# A minibinder against gamma-glutamylcyclotransferase

The surface that this binder covers on gamma-glutamylcyclotransferase from Novosphingobium consists mainly of an alanine-rich helix, the loop that follows it, and neighbouring acidic side chains. The binder is a helical protein of 81 residues. Every structure and binding effect described here is computed, and however reasonable it looks, none has been measured.

Target sequence: MRFFLYGTLLAGSGNGVATDLHRKLAPGSPAEARGSLFAVPDPDGWYPALMHDPEGGPVRGVMHETLPPFSEADLAALDAYEGADYVRAEIPVEDGGLTFMAHAWVWAGALPSGAEPVPDGDFAAFLMRRGLRGFGFAG

Starting binder sequence: SIEMIVAALYNLVRRFRERPTLESAERTFEKLQDLLEVVLKNRDEMPEDEARELIEQLRGSLEEVRRALEEFEREEEERAQ

A model of the two together, with the target as the first chain:
């Protein structure tokens, strides 16, 4: 199974769900999806919202293949962890001029108040430039 | 792992309670059903007391969200009049 991760499930995000997930993933490959990326504020830290659009701008992320023993239970836990604001969809993802289909958690509804565009499509850089904490990070 | 499922359950319900809408209730209910299904399928691979407790929590959360869905659907019917 192939995932495109672009936010709080990235390697090194510092949350326990991401840590457990990455024990069951092959090493990642930098990749890009198409759409609009937003940063959503929360008392527990900022989190990204990809609005997938084939005609949109680049959104930076990392593509991973799953390893055994990644299971149906692991997938259901990830779907629940992302919550009701996201839905999982297969989307086209570019790596080195090749297109791959990958599962991504994309934003499912209206953006909440205070959401900010991330025009370069790089959520980690947004956090770093602004000195912001990502959702689920320690400290 | 059971720890990941527990964390996922709490986050899913917490996020629903922060923004309870018809759409979020529908998706929350579906995701809770999927969690319950995989827990039931894999029950023999868990300590029995932890599996029982998790199933009870999942059923309680499903009841909470089901009641919210019924209320939202009633409100939609009233607006359509």
């Amino acid at each position: 199974m192939r995932f495109f991760l672009y936010g709080t499930l990235l390697a090194g995000s510092g949350n326990g769900v991401a840590t457990d997930l990455h024990r069951k993933l092959a090493p990642g490959s930098p990749a890009e999806a198409r759409g609009s990326l937003f940063a959503v504020p929360d008392p527990d830290g900022w989190y990204p919202a990809l609005m997938h659009d084939p005609e949109g701008g680049p959104v930076r992320g990392v593509m991973h293949e799953t390893l055994p023993p990644f299971s149906e239970a692991d997938l259901a836990a990830l779907d629940a962890y992302e919550g009701a604001d996201y839905v999982r969809a297969e989307i086209p993802v570019e790596d080195g001029g090749l297109t791959f289909m990958a599962h991504a958690w994309v934003w499912a509804g209206a953006l909440p108040s205070g959401a900010e565009p991330v025009p370069d499509g790089d959520f980690a850089a947004f956090l770093m430039r602004r000195g912001l904490r990502g959702f689920g990070f320690a400290g | 792992s059971i720890e990941m499922i527990v964390a996922a359950l709490y986050n899913l319900v917490r996020r629903f309670r922060e923004r309870p809408t018809l759409e979020s209730a529908e998706r929350t209910f579906e995701k809770l059903q999927d969690l319950l299904e995989v827990v039931l399928k894999n029950r023999d691979e868990m300590p029995e007391d932890e599996a029982r407790e998790l199933i009870e929590q999942l059923r309680g959360s499903l009841e909470e969200v089901r009641r919210a869905l019924e209320e939202f659907e009633r409100e939609e019917e009233e607006r359509a009049q």

At the start, binder Met4, Ala8 and Leu12 in helix 1, and Leu35 and Val38 in helix 2, lie against the target helix. Binder Asn11, Arg27 and Lys31 hydrogen-bond to the target backbone, while binder Arg14, Arg19 and Lys41 form salt bridges. Each candidate is made from, and compared with, the best design so far, called the parent sequence.

Candidate 1. With L12W in helix 1 and S24W in helix 2, predicted affinity falls sharply. Binder Leu12 rests on target Ala80 and Gly83, and binder Ser24 grazes target Ala84; with both tryptophans present, no reliable complex is modelled. The indole rings probably lack room, although the effect cannot be assigned to either alone.

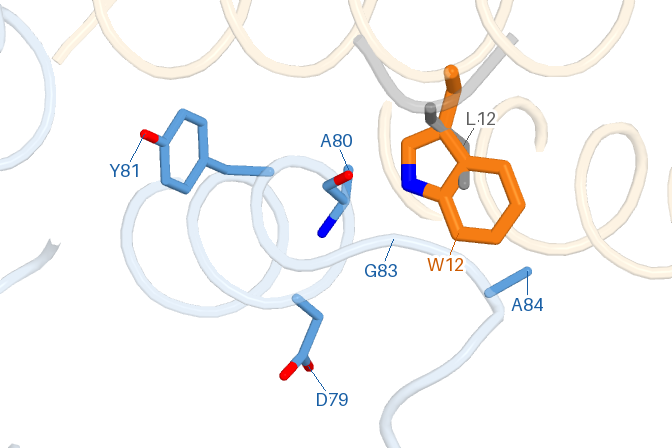
L12W beside target Ala80 and Gly83, with the old side chain in gray, the new one in orange and target residues in blue. These views use one predicted model apiece and draw its polar contacts as dashes; the text goes by what most predictions agree on, which may be fewer bonds.

Candidate 2. S24T, in helix 2, is predicted to be helpful. Threonine turns the glancing contact with target Ala84 into proper packing, plausibly through its extra methyl group. Elsewhere, binder Asn11 gains contact with target Phe135, and binder Arg27 leaves target Ala108. S24T enters the parent sequence.

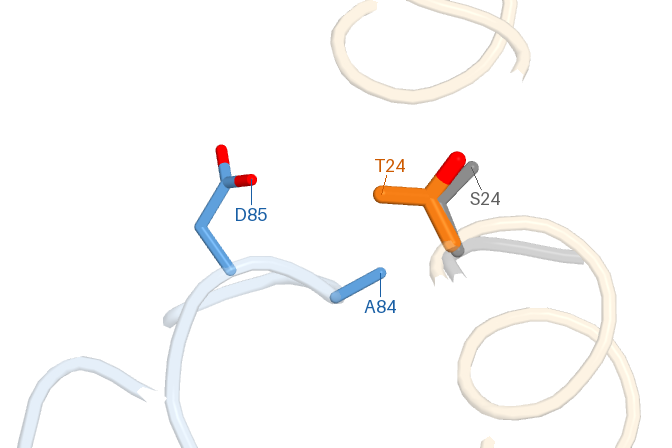
S24T with target Ala84 and Asp85.

Candidate 3. A7V and A8M together make the design far less likely to bind, by the model. In helix 1, Ala7 lightly contacts target Val17 and Tyr81, while Ala8 sits against target Ala77, Ala80 and Tyr81. The mutant has no dependable placement, which suggests that added bulk at one or both positions holds the helices apart.

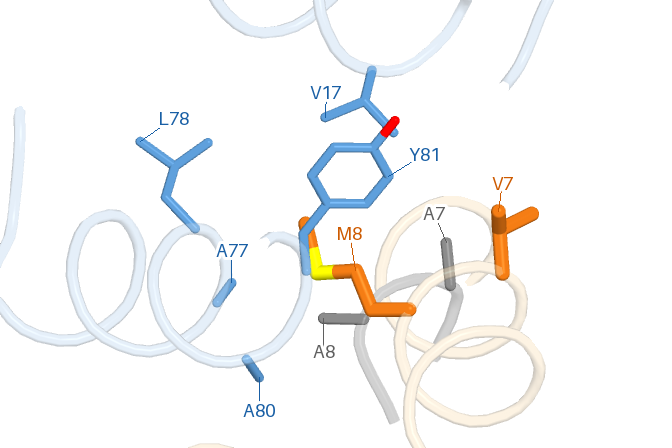
A7V and A8M with target Val17, Ala77, Ala80 and Tyr81.

Candidate 4. On making K31M in helix 2, computed binding goes down steeply. The lysine hydrogen-bonds to the backbone of target Asp79, Gly83 and Tyr86, whereas methionine merely lies against target Gly83 and Ala84. Binder Arg15 also trades a salt bridge with target Asp42 for a bond to the backbone of target Glu82. The likely cause is the loss of the ammonium group, a natural partner for the carbonyl oxygens of a loop.

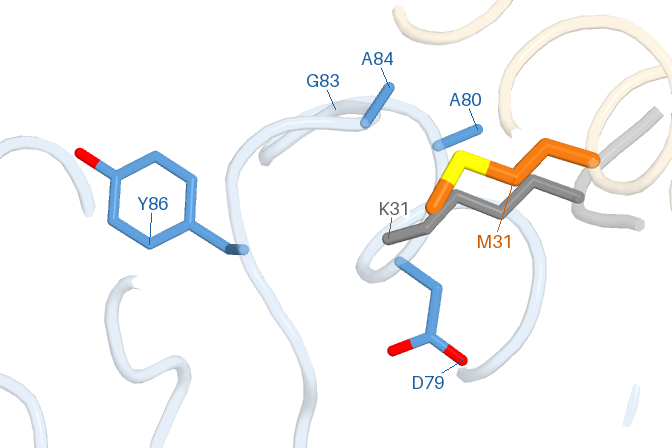
K31M with target Asp79, Gly83, Ala84 and Tyr86.

Candidate 5. The design carrying R14H in helix 1 and R27I in helix 2 is far inferior by the score. Binder Arg14 pairs with target Asp42 and Asp44 in the parent sequence, but the shorter, mostly neutral histidine finds no lasting partner. Binder Ile27 still meets target Ala84, though its side chain cannot supply arginine's hydrogen bond to the backbone there. Either loss could account for the decline.

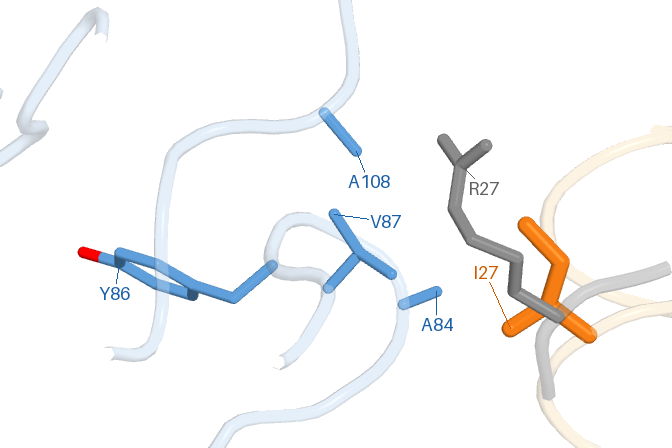
R27I with target Ala84, Tyr86, Val87 and Ala108.

Candidate 6. With E18R in helix 1 and M46Y in a binder loop, predicted affinity rises. Binder Glu18 places a negative charge near target Asp42; arginine instead forms salt bridges with target Asp42 and Asp44 and leans on Pro43 between them, while binder Arg15 gives up its bridge to Asp42. Binder Tyr46 only brushes target Ala73, where methionine has no stable contact. The charge reversal is the likelier contributor, but it is not tested alone. Both mutations are carried forward.

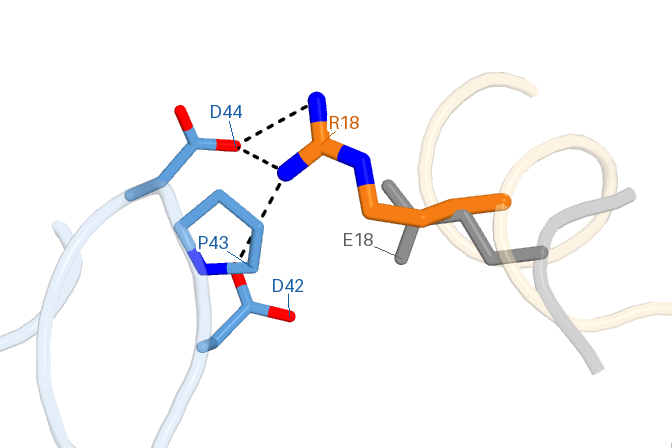
E18R with target Asp42, Pro43 and Asp44.

Candidate 7. T28V, in helix 2, is predicted to be very harmful. Threonine and valine are similar in shape and both just reach target Ala84, so the local contact does not explain the result. The losses lie elsewhere: binder Met4 leaves target Val17, binder Arg19 parts from target Asp85, and binder Lys31 loses its bond to the backbone of target Tyr86. Exchanging hydroxyl for methyl may shift how the binder sits.

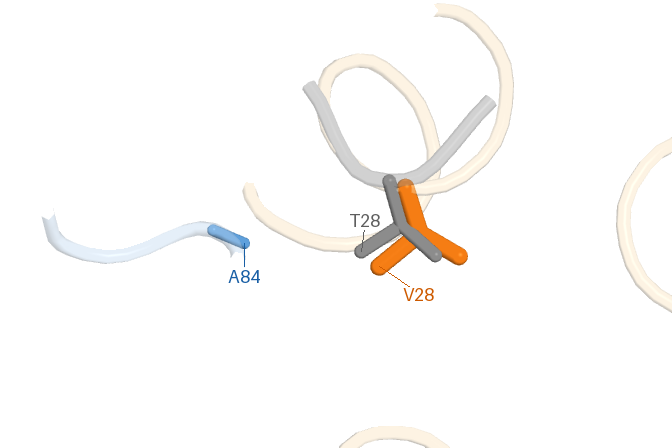
T28V with target Ala84.

Candidate 8. R27Y, also in helix 2, sends computed binding far down. Tyrosine keeps arginine's packing and backbone hydrogen bond at target Ala84 and adds the same interactions at target Gly83. However, binder Met4, Leu12 and Arg15 lose their packing against target Ala77, Gly83 and Tyr47, respectively, and binder Glu3 approaches the like charge of target Asp20. The ring appears to gain its local contacts at the expense of helix 1.

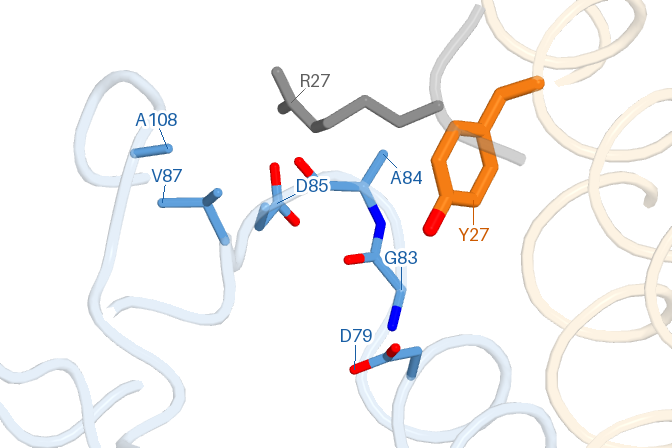
R27Y with target Gly83, Ala84 and Asp85.

Candidate 9. R19D, in the loop after helix 1, leaves the design less likely to bind, by the model. Arginine forms a salt bridge with target Asp85, while aspartate makes no persistent contact, as expected of a short acid near another acid. Binder Lys31 also loses its bond to the backbone of target Gly83, though it gains packing against target Ala80.

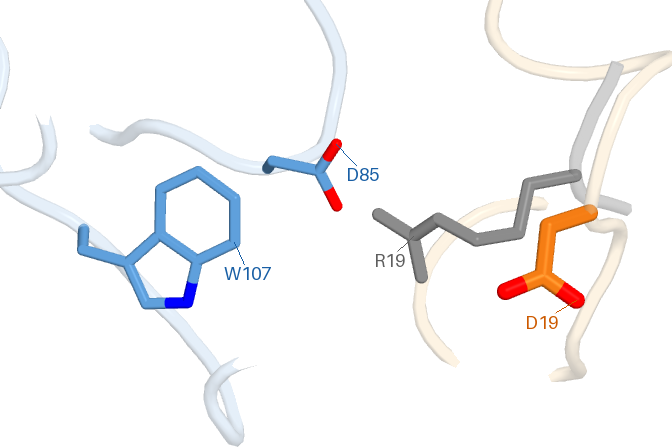
R19D with target Asp85 and Trp107.

Candidate 10. I5L, in helix 1, is predicted to be harmless but brings no gain. Isoleucine skims target Ala77, and leucine skims both target Ala73 and Ala77. Exchanging these isomers seems to matter little at so marginal a contact, and the parent sequence keeps Ile5.

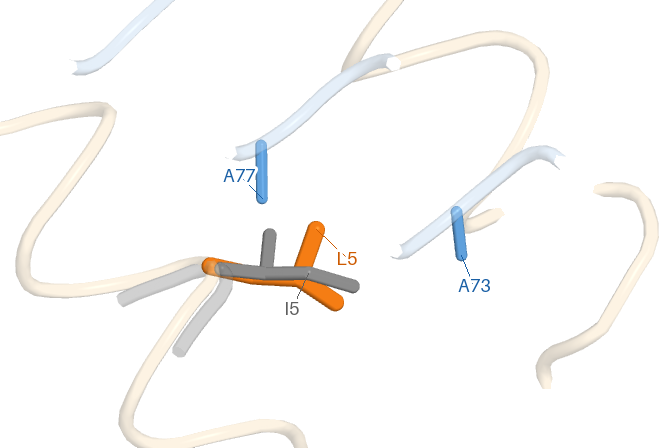
I5L with target Ala73 and Ala77.

Candidate 11. When L12F in helix 1 is combined with K31R in helix 2, predicted affinity falls a long way. Binder Leu12 and Lys31 both lie against target Gly83, and the lysine bonds to the surrounding backbone. The mutant yields no trustworthy bound arrangement. Since the positive charge is preserved, size or geometry is the probable difficulty, at either position or both.

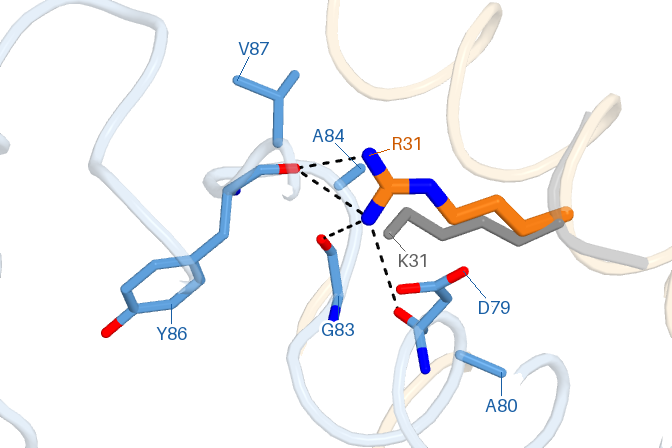
K31R with target Asp79, Gly83 and Tyr86.

Candidate 12. A8W in helix 1 and R19A in the following loop give a design that is greatly inferior by the score. Tryptophan replaces a methyl group facing target Ala77, Ala80 and Tyr81, and alanine removes the charge that pairs with target Asp85. No convincing complex emerges. Crowding at binder position 8 is the stronger suspect, because candidate 9 loses the same salt bridge and still docks in the model.

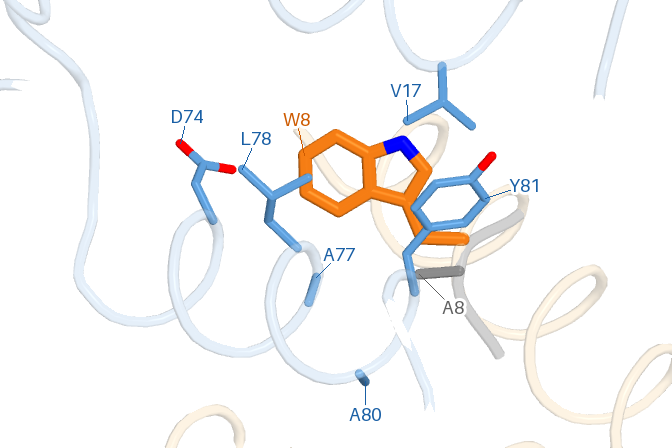
A8W with target Ala77, Ala80 and Tyr81.

Candidate 13. With R19I in the loop and R27H in helix 2, computed binding goes down markedly. Isoleucine forfeits the salt bridge to target Asp85. Histidine retains the backbone bond to target Ala84 and adds packing against target Gly83, but binder Met4, Leu12 and Arg15 lose the same contacts as in candidate 8. The recurrence suggests that a ring at position 27 unsettles helix 1, although the missing bridge may contribute too.

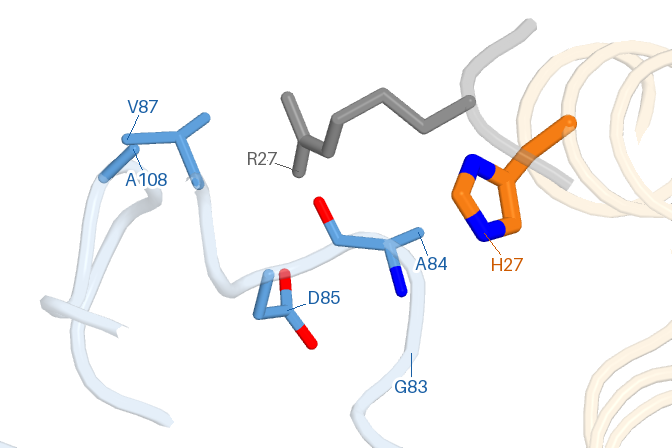
R27H with target Gly83, Ala84 and Asp85.

Candidate 14. A8G, in helix 1, makes the design more likely to bind, by the model. Alanine presses against target Ala77, Ala80 and Tyr81, which glycine contacts only lightly. The backbone of binder Ser1 gains a hydrogen bond to target Asp74, while binder Met4 leaves target Val17. Glycine usually costs helix stability, but here removing the methyl may let the helices settle together, a reading consistent with candidates 3 and 12. A8G joins the parent sequence.

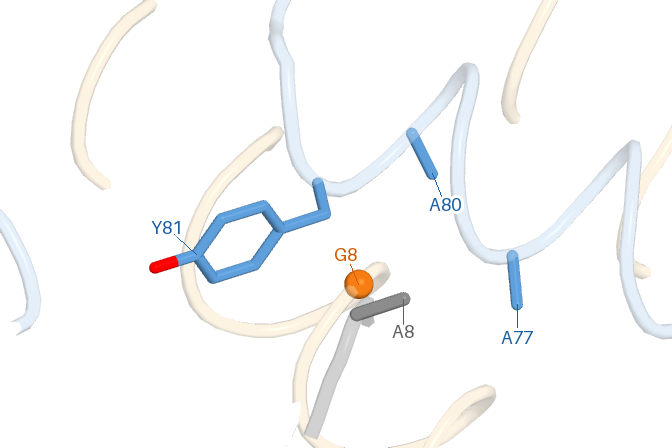
A8G with target Ala77, Ala80 and Tyr81.

Candidate 15. After E50K in helix 3, predicted affinity is essentially unchanged. Neither side chain holds a contact with the target, although binder Arg19 newly meets target Pro112. Positive charge apparently offers little without an acidic partner in reach, and the mutation is not retained.

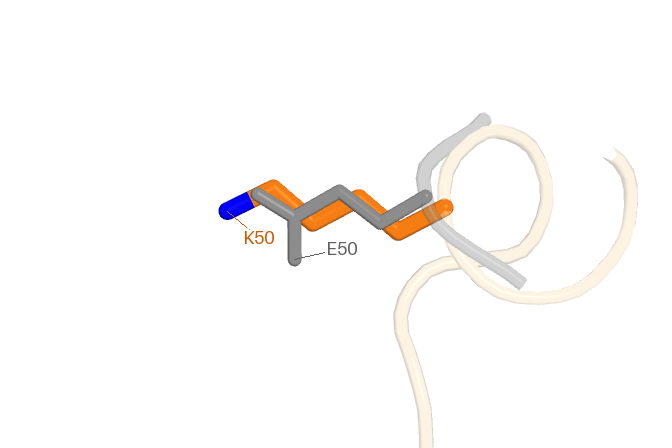
E50K, with no target residue near enough to be drawn.

Candidate 16. I5L, now in a parent sequence containing Gly8, is about level by the score. Leucine packs against target Ala73 and Ala77, which isoleucine only grazes. The fuller contact brings no evident computed advantage, so Ile5 stays.

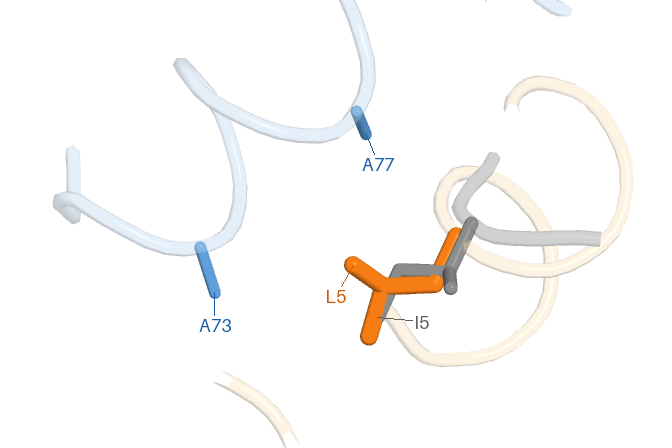
I5L beside target Ala73 and Ala77.

Candidate 17. R67E reverses a charge in helix 3, and computed binding holds steady. Neither arginine nor glutamate engages the target, which probably explains the indifference. The parent sequence keeps Arg67.

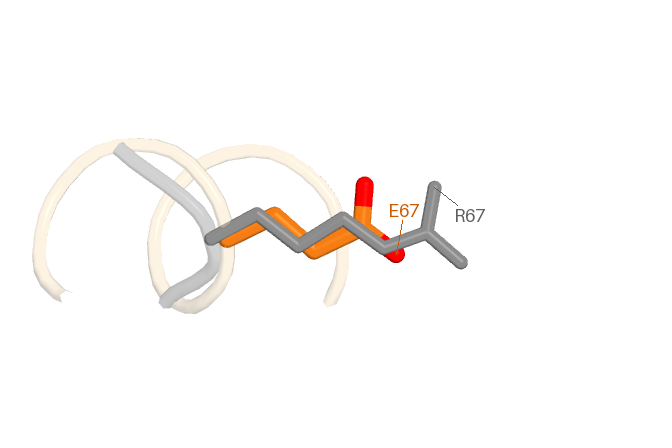
R67E, with no target residue close enough to appear.

Candidate 18. L9P, within helix 1, is predicted to be severely harmful. Both residues make only slight contact with target Ala80, but proline lacks the amide hydrogen that a regular helix needs. Binder Met4 moves from target Ala77 to Asp74, and binder Leu35 and Val38 lose target Ala80 and Ala76, respectively. A distortion that spreads to both contacting helices is a reasonable inference.

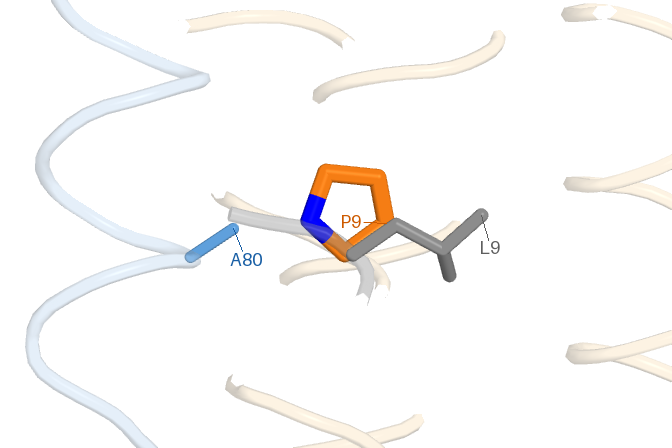
L9P with target Ala80.

Candidate 19. With D34A in helix 2, the design is about as likely to bind as before, by the model. Aspartate and alanine each lie at the fringe of target Ala76. Binder Arg15 loses a salt bridge with target Asp85 at no apparent net cost. The mutation is not carried forward.

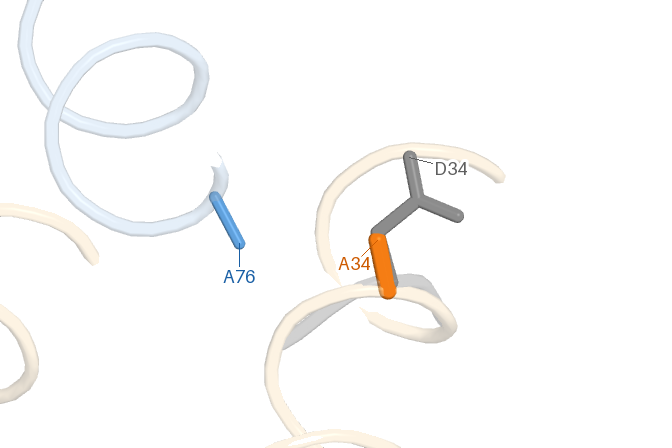
D34A with target Ala76.

The best design overall is candidate 14, which carries A8G, E18R, S24T and M46Y. It is far superior to the starting design by the score, and its interface is modelled with confidence.

Final binder sequence: SIEMIVAGLYNLVRRFRRRPTLETAERTFEKLQDLLEVVLKNRDEYPEDEARELIEQLRGSLEEVRRALEEFEREEEERAQ

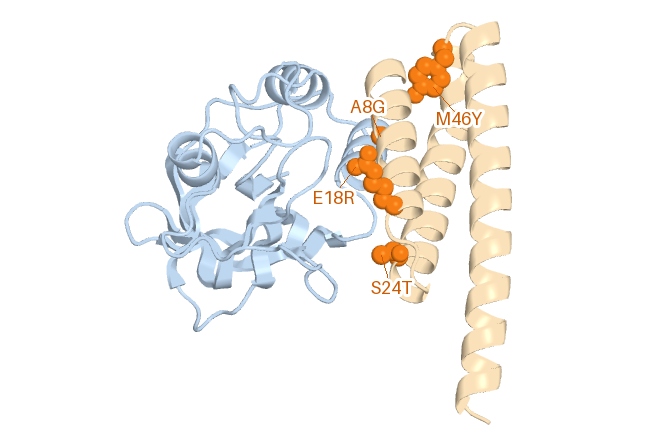
The whole final complex, with the target in pale blue, the binder in pale orange and the side chains that differ from the start as orange spheres.

The predictions favor a close fit of small and aliphatic side chains over the target's alanine-rich helix. Binder Met4, Leu12, Leu35 and Val38 provide the packing, and glycine is the best of the residues tried at position 8. Along the adjoining target backbone, the favored groups are hydrogen-bond donors: binder Lys31 for target Asp79, Gly83 and Tyr86, and binder Arg27 for target Ala84, with the unvaried binder Asn11 bonding to target Tyr81. Near target Ala84, threonine is preferred to serine at binder position 24 and to valine at position 28.

Around this centre, the predictions favor positive charges placed within reach of target acids. Binder Arg14 and Arg18 serve the patch formed by target Asp42 and Asp44, binder Arg15 and Arg19 meet target Asp85, and binder Lys41 meets target Glu72; the charge reversals tried in helix 3 make little difference. The computed results argue against rings at binder position 27, methionine at 31, an acid at 19 and proline within helix 1. Bulky residues at positions 8 and 12 also look unfavorable, although that evidence comes only from paired mutations.